The surface that the binder covers is made of several loops and the edges of nearby helices, with acidic and basic side chains scattered among small nonpolar patches. It belongs to an ASCH domain-containing protein from Streptomyces, and the binder is a helical minibinder of 93 residues. Every structure and binding effect described here is computed rather than measured.

Target sequence: MWPRIDGLRTLDLGVPGELRDRLNALVLAGRKRATAGLLEADYRAEGEEPETVGERLVLVGSDGQRVTEVVVESVDVMPLGSVPWDFARAEGEGDADLAEWRAGHIAYWESVGQAVDDGTAIVCVCFALAPPA

Starting design: SEREAKVEKQMKGILLHFLEVLKHLNEELYEEYDAAAEEYIELAVESPKAAAEILESILEDLEEEVEKAGLENSRQVRKLIRKIKRVIKENSQ

This is the structural model for those sequences.
């Protein structure tokens, strides 16, 4: 089960350190508006189901502390080979095209010990910065 | 062999992930493991006993550094710990 902060699930981008800091900065700048996770490895193996539309998530920093909140705008589960460019572009990570996005994500998942292929179920979550409570 | 190819992939993935976490937590330890990573992979491929011993040492260092930093509940750290423990078991039978 994922930890909760103030009763909310967390948005844990990358690994703590430089990668997380860069990804969090993109979210705060409004450039990163989506994230991709592995249905089996990231969610179900941890006893979690995909996010739901309207769910608030706590973006966490490299120190494990709350940075801000986001609100989930859409959730779609699909094979990696079916992920469209519109979603990949919404991740805002600077990929030039879908092939670059795929290669980068496959490399990331392999670097954290997760082998993937075109049939691997991906949870595609789009979100926006939450207004102040 | 199939075992050797699997262990090589597992060890490369674990060490890469561990190094990414260490950059944030302990630069001296990061540098030590970075310098030794290729040798650890080679030893682990050659021997299940060596794989388990290397991973047990990695797990001890990881758990200590994570506790010092208050990151025991980080989703990515927990995934790394779980992966390390599984590969230790696979090479201890």
């Amino acid at each position: 089960m994922w930890p909760r902060i103030d009763g909310l699930r967390t948005l844990d981008l990358g690994v703590p350190g430089e990668l997380r800091d860069r990804l969090n900065a993109l979210v705060l700048a409004g450039r990163k508006r989506a994230t991709a996770g592995l249905l089996e490895a990231d969610y179900r193996a941890e006893g979690e189901e995909p996010e739901t539309v309207g769910e608030r998530l706590v973006l966490v920093g490299s120190d494990g502390q709350r940075v801000t909140e986001v609100v989930v705008e859409s959730v779609d589960v699909m094979p990696l080979g079916s992920v469209p460019w519109d979603f990949a572009r919404a991740e805002g990570e600077g990929d030039a095209d879908l092939a670059e996005w795929r290669a980068g994500h496959i490399a990331y998942w392999e670097s954290v010990g997760q082998a993937v292929d075109d049939g691997t179920a991906i949870v595609c979550v789009c979100f926006a910065l939450a207004p102040p409570a | 062999s199939e075992r050797e190819a699997k262990v090589e992939k597992q060890m490369k993935g674990i060490l890469l992930h561990f190094l990414e976490v260490l950059k944030h937590l302990n630069e001296e330890l990061y540098e030590e493991y970075d310098a030794a990573a290729e040798e650890y992979i080679e030893l682990a491929v050659e021997s299940p006993k060596a794989a388990a011993e290397i991973l047990e040492s990695i797990l001890e260092d990881l758990e200590e550094e994570v506790e010092k930093a208050g990151l025991e509940n980080s989703r990515q750290v927990r995934k790394l710990i779980r992966k390390i423990k599984r590969v230790i078991k696979e090479n201890s039978q």

Each trial alters the running best, initially the starting design, and is compared with it.

Trial 1 makes S74D in a binder loop. The starting design cannot be placed reliably on the target, so the contacts of Ser74 are unknown. Predicted affinity is far higher, and this variant becomes the running best. Asp74 forms a salt bridge with the target's Arg20 and rests against its Pro16. The charge pair probably anchors the loop, outweighing any repulsion from the target's nearby Asp12.

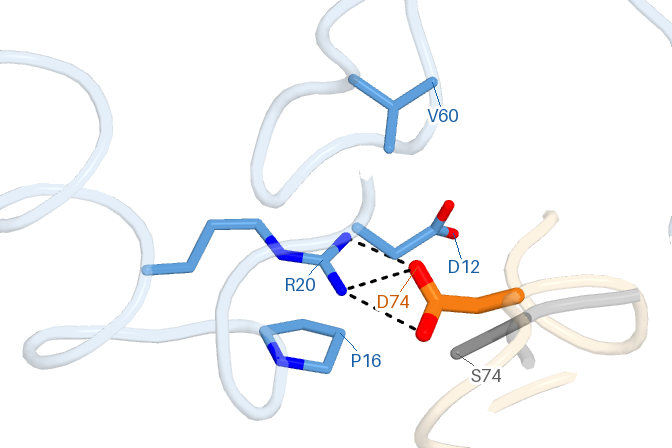
S74D with target Asp12, Pro16, Arg20 and Val60, showing the old side chain in gray, the new one in orange and target residues in blue. The close-ups each come from a single predicted structure, whose polar contacts are dashed; the discussion ignores those that don't recur across predictions.

Trial 2 makes A35E in the binder's second helix, where Ala35 has no lasting contact with the target. The design ranks about the same and is set aside. Glu35 finds no partner either, which likely explains why the added charge matters so little.

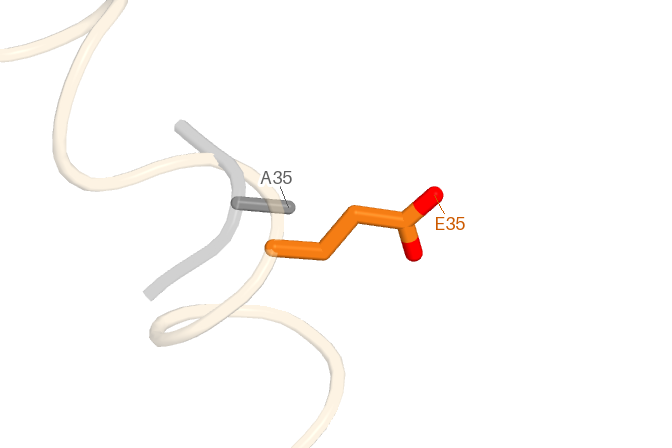
A35E, with no target residue near enough to draw.

Trial 3 makes L16K in the first helix, where Leu16 only grazes the target's Ser111. By the model, binding is about as likely as before, and the running best stands. Lys16 brushes target Glu110 and Ser111 without forming a salt bridge. Elsewhere, binder Asn73 and Arg78 gain contact with target Pro3, while binder His17 and Glu20 lose contact with target Val15. These and other shifts may offset one another.

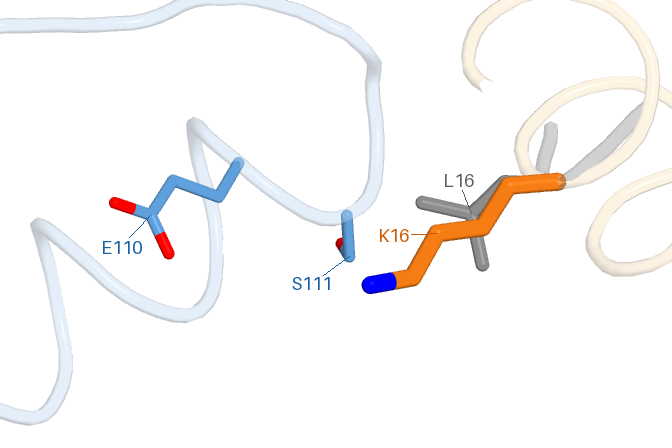
L16K beside target Glu110 and Ser111, with the old binder laid onto the new pose.

Trial 4 makes G13N/L71Q. Gly13, in the first helix, lightly touches the target's Ser111, and the loop residue Leu71 lies against target Pro16 and Asp63. The pair ranks far worse and is dropped. Asn13 meets target Gly113, while Gln71 stays on Pro16 and hydrogen bonds to the backbone of target Ser62. Binder His17 and Val21 both lose target Val15, and His17 also loses target Tyr108. Added bulk at position 13 may displace the first helix, or a polar residue may suit position 71 poorly, but the two effects cannot be separated.

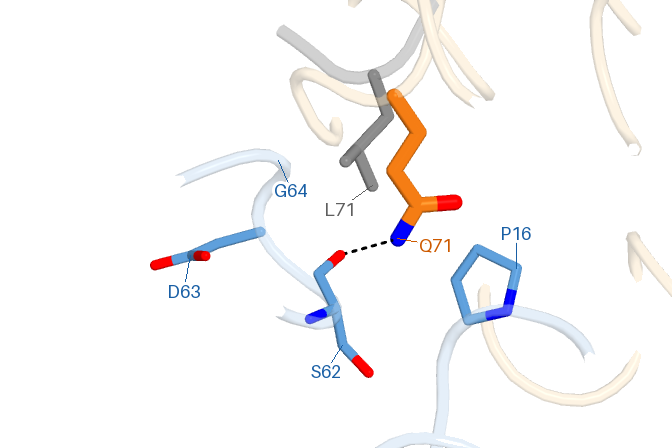
L71Q with target Pro16, Ser62, Asp63 and Gly64.

Trial 5 makes L16K/K83F. Leu16 skims the target's Ser111, and Lys83, in the fourth helix, rests on target Gly113. This design is far more likely to bind, by the model, and both changes enter the running best. Lys16 makes no persistent contact, whereas Phe83 covers target Val112 as well as Gly113. Binder Arg78 gains a salt bridge with target Glu46, binder Lys79 reaches Val112, and binder Arg86 hydrogen bonds to the Gly113 backbone. Contacts from binder His17 to target Val15 and from binder Leu71 to target Asp63 disappear. Since L16K alone is neutral in trial 3, K83F is the likely source of the gain, perhaps because a flat ring fits this valine and glycine patch better than a flexible, charged chain.

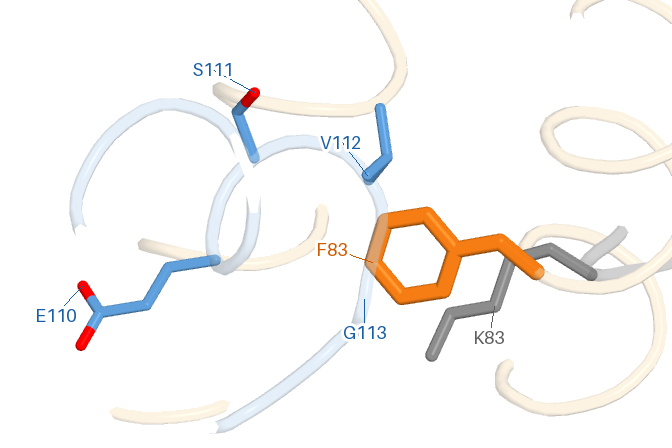
K83F with target Glu110, Ser111, Val112 and Gly113.

Trial 6 makes S47D at a loop serine that does not engage the target. Predicted affinity is essentially unchanged, so the serine stays. Asp47 also has no regular partner, suggesting that extra negative charge does little outside the interface.

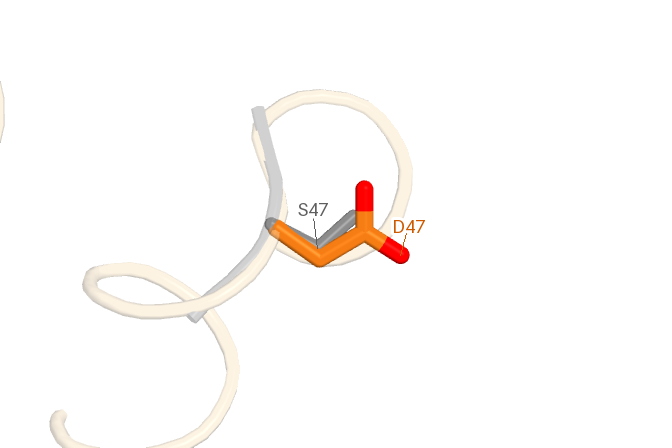
S47D, with no target residue within drawing range.

Trial 7 makes H17N in the first helix. His17 sits against the target's Tyr108, Ser111 and Val112 and hydrogen bonds to Ser111. The variant ranks level with the running best and is not kept. Asn17 bonds to both the side chain and backbone of Ser111 and touches target Val15, while binder Phe83 also reaches Ser111. The amide's polar contacts plausibly make up for the lost ring.

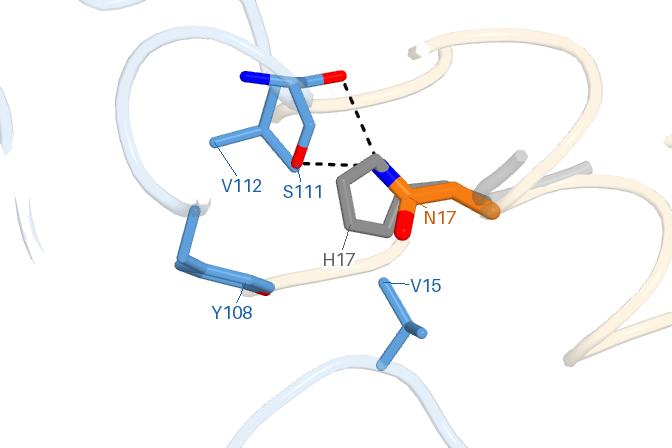
H17N with target Val15, Tyr108, Ser111 and Val112.

Trial 8 makes R75L in the fourth helix. Arg75 lies along the target's Trp2, Pro3 and Asp12, forms a salt bridge and a backbone hydrogen bond with Asp12, and bonds to the backbone of target Thr10. Predicted affinity hardly moves, and arginine is retained. Leu75 still lies on Trp2, Pro3 and Asp12 but makes none of the polar bonds. Binder Lys9 and His17 gain contacts with target Glu110 and Val15, respectively, as binder Gln76 and Lys79 lose theirs with target Tyr108 and Val112. Covering this patch seems to matter more than pairing its charge.

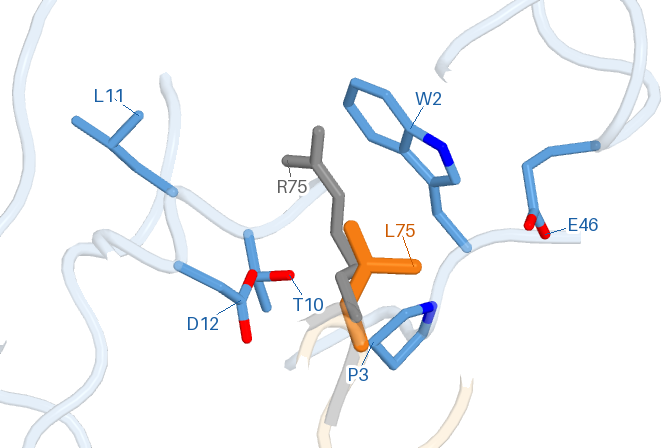
R75L with target Trp2, Pro3, Thr10, Leu11, Asp12 and Glu46.

Trial 9 makes H24N in the first helix, where His24 contacts the target's Pro16, Gly17 and Ser62 and bonds to the Ser62 backbone. The ranking is much the same, leaving the running best in place. Asn24 only brushes Gly17, and hydrogen bonds from binder Gln76 to target Tyr108 and from binder Arg78 to target Met1 vanish. The contacts do not explain why these losses cost so little.

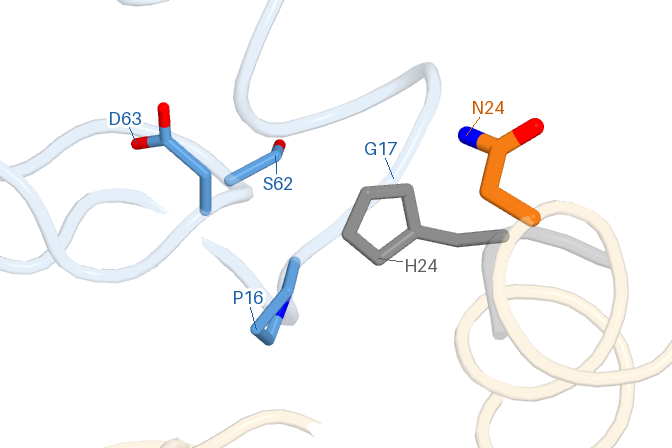
H24N with target Pro16, Gly17, Ser62 and Asp63.

Trial 10 makes F83H, replacing the ring that covers the target's Val112 and Gly113. The model finds binding about equally likely, and Phe83 stays. His83 covers the same residues, although binder His17 leaves Val112 and binder Arg86 loses its bond to Gly113. Taken with the earlier lysine, this suggests that the patch favors a ring and tolerates a polar one.

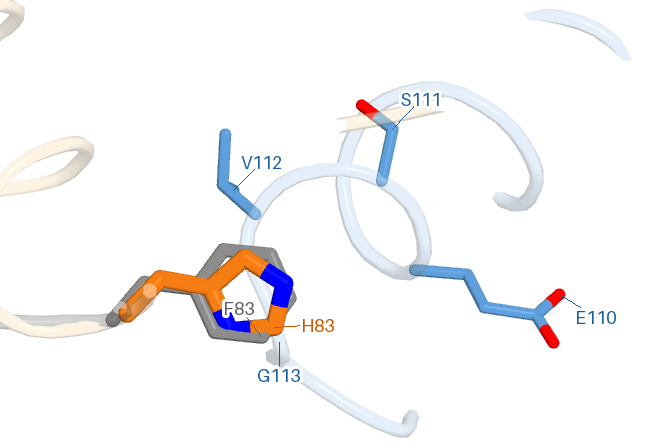
F83H with target Glu110, Ser111, Val112 and Gly113.

Trial 11 makes R78K in the fourth helix. Arg78 bonds to the backbone of the target's Met1 and pairs with its Glu46. There is no appreciable shift in predicted affinity, and the change is left behind. Lys78 has only a glancing contact with Met1, so arginine's bonds here appear dispensable, as polar contacts exposed to water often are.

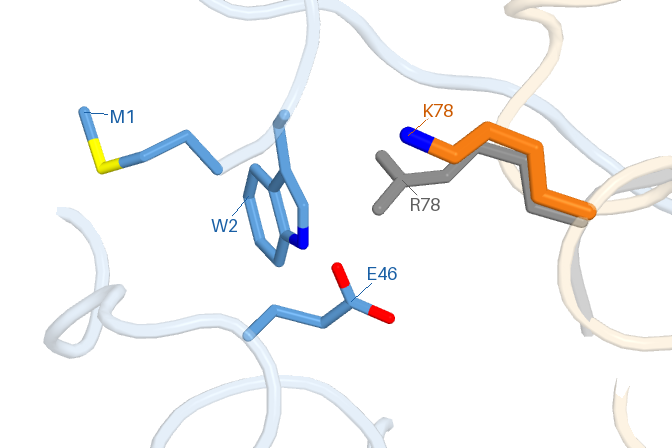
R78K with target Met1, Trp2 and Glu46.

Trial 12 repeats A35E on the present running best, in which Ala35 still has no stable target contact. Again the design ranks about the same and is not adopted. Glu35 remains unengaged, consistent with a position outside the interface.

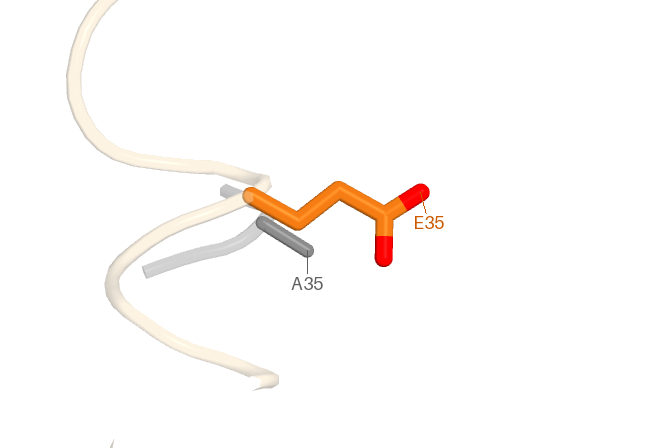
A35E, with no target residue close enough to show.

Trial 13 makes Q76T in the fourth helix. Gln76 fits against the target's Asp12, Gly14 and Val15, bonding to the Asp12 backbone and to target Tyr108. Predicted affinity is similar, and the running best holds. Thr76 occupies the same spot but bonds to the Gly14 backbone and target Arg20, while binder His17 regains Val15. One set of hydrogen bonds may substitute for another, or neither may contribute much.

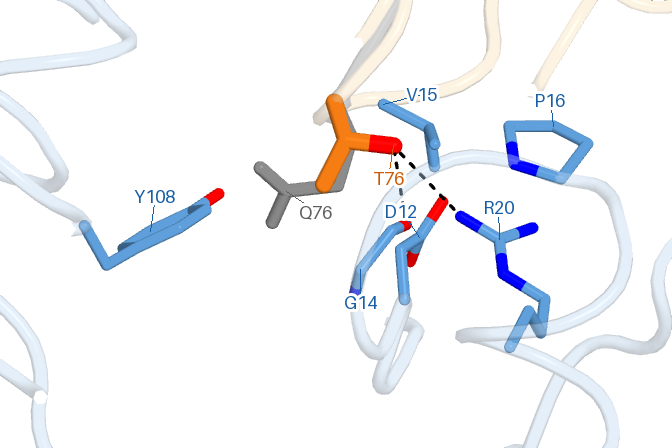
Q76T with target Asp12, Gly14, Val15, Pro16, Arg20 and Tyr108.

Trial 14 makes Q76V, replacing the same glutamine with its bonds to target Asp12 and Tyr108. The variant ranks neither better nor worse to any real degree, so glutamine remains. Val76 touches target Asp12, Gly14 and Val15 without hydrogen bonding. Because valine resembles threonine in shape but lacks its hydroxyl, filling the space appears to be enough.

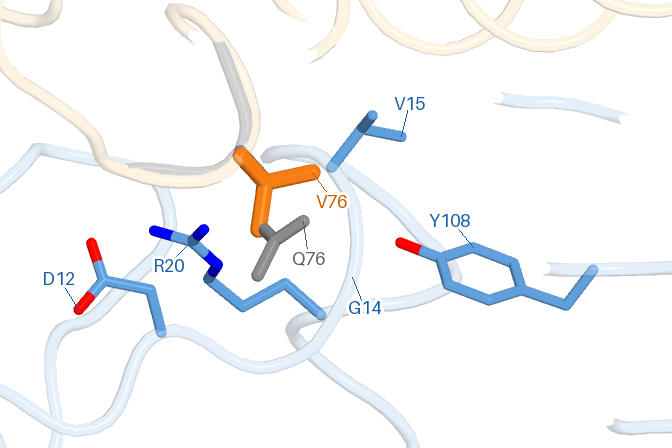
Q76V with target Asp12, Gly14, Val15, Arg20 and Tyr108.

Trial 15 makes D74K/R82N. Asp74 rests on the target's Pro16 and pairs with its Arg20, while Arg82, in the fourth helix, pairs with target Glu46. Predicted affinity is far lower, and both changes are discarded. Lys74 contacts target Gly64 instead, and Asn82 has no lasting partner. Binder Arg75 loses target Pro3 and its backbone bond with target Asp12, and binder Arg78 loses its bond to target Met1. Reversing the charge beside Arg20 is a likely cause, in line with trial 1, but the lost salt bridge at position 82 may also contribute.

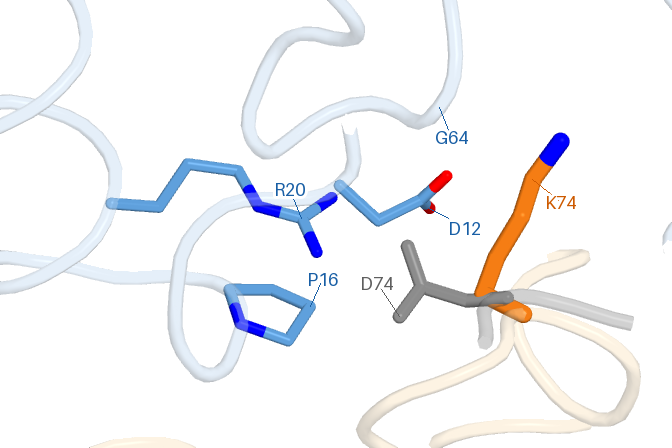
D74K with target Asp12, Pro16, Arg20 and Gly64.

Trial 16 makes R75N at the arginine that spans the target's Trp2, Pro3, Thr10 and Asp12. By the model, the design is about as likely to bind, and it is not carried forward. Asn75 keeps contact with Trp2, Pro3 and Asp12 without arginine's polar bonds, and binder Lys9, Gln76 and Lys79 gain and lose contacts as in trial 8. Charged, nonpolar and neutral polar side chains all serve here, perhaps because all cover the same patch.

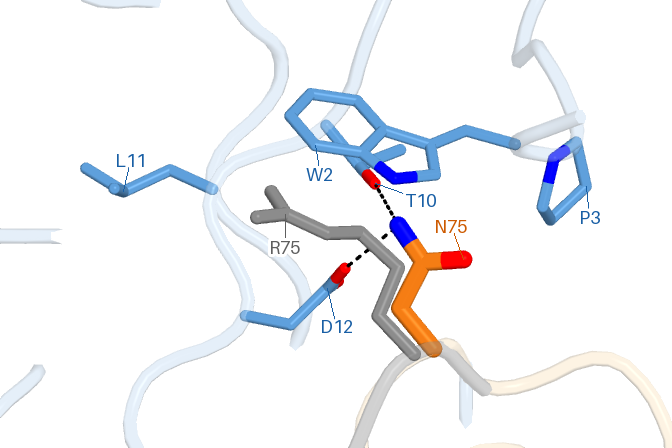
R75N with target Trp2, Pro3, Thr10, Leu11 and Asp12.

Trial 17 makes D34A/N73D. Asp34, in the second helix, has no regular target contact, and the loop residue Asn73 just reaches target Pro3. The ranking is effectively unchanged, and neither change is kept. Ala34 stays out of contact and Asp73 still only grazes Pro3, so both positions look peripheral.

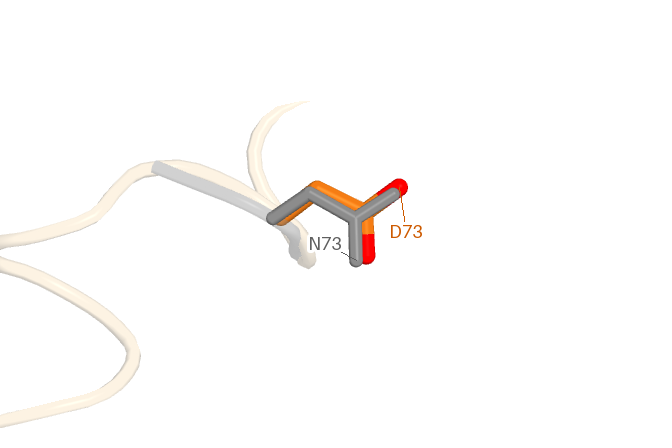
N73D, with no target residue near enough to draw.

Trial 18 makes A5E/F83H. Ala5, in the first helix, does not engage the target, while Phe83 lies over target Val112 and Gly113. Predicted affinity is about equal, and the running best stands. Glu5 finds no partner, and His83 preserves the ring's contacts. As in trial 10, binder Arg86 loses its bond to Gly113, which suggests that this bond adds little.

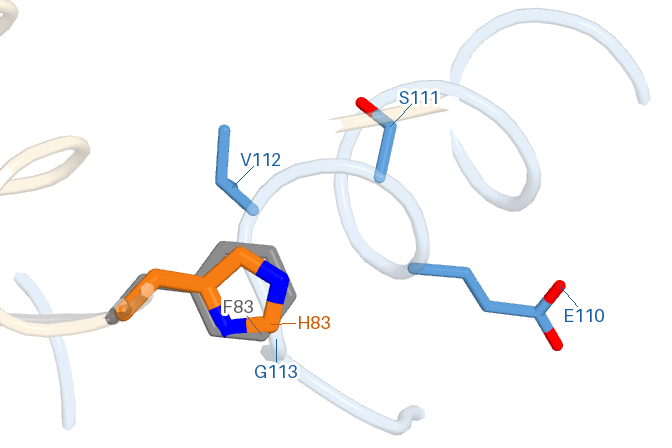
F83H beside target Glu110, Ser111, Val112 and Gly113.

The best design overall is the one from trial 5, carrying L16K/S74D/K83F. It ranks far better than the start, and its interface is predicted with confidence.

Final design: SEREAKVEKQMKGILKHFLEVLKHLNEELYEEYDAAAEEYIELAVESPKAAAEILESILEDLEEEVEKAGLENDRQVRKLIRFIKRVIKENSQ

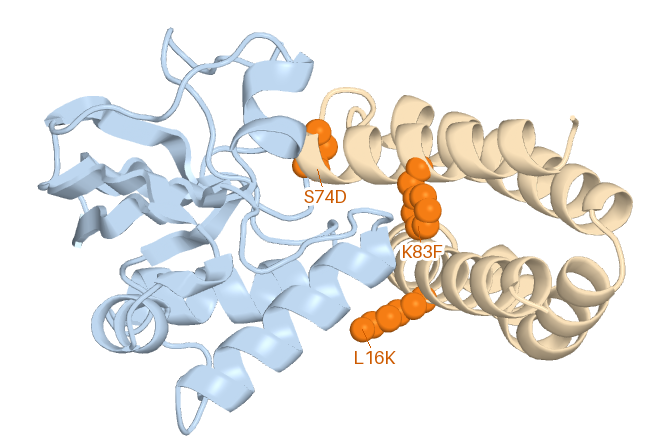
The final complex, with the target in pale blue, the binder in pale orange and side chains that differ from the start as orange spheres.

Against this target, the predictions most clearly favor an aspartate at binder position 74, paired with target Arg20 beside Pro16, and a ring at position 83, either phenylalanine or histidine, over target Val112 and Gly113. Between them, binder positions 75 and 76 cover the loops near the target's N terminus and seem to need contact more than particular bonds: arginine, leucine or asparagine serves at 75, and glutamine, threonine or valine at 76. Binder Arg78, Lys79 and Arg82 face the acidic target residues Asp42 and Glu46, though the salt bridge from 78 appears optional. The first helix adds contacts through His17, Glu20, Val21 and His24, and accepts asparagine at either 17 or 24.

The changes tried outside the interface bring no predicted gain. The predictions argue against serine at 74 and lysine at 83, and against two combinations whose parts remain untested alone: lysine at 74 with the loss of Arg82, and a larger residue at binder Gly13 with a polar replacement for Leu71.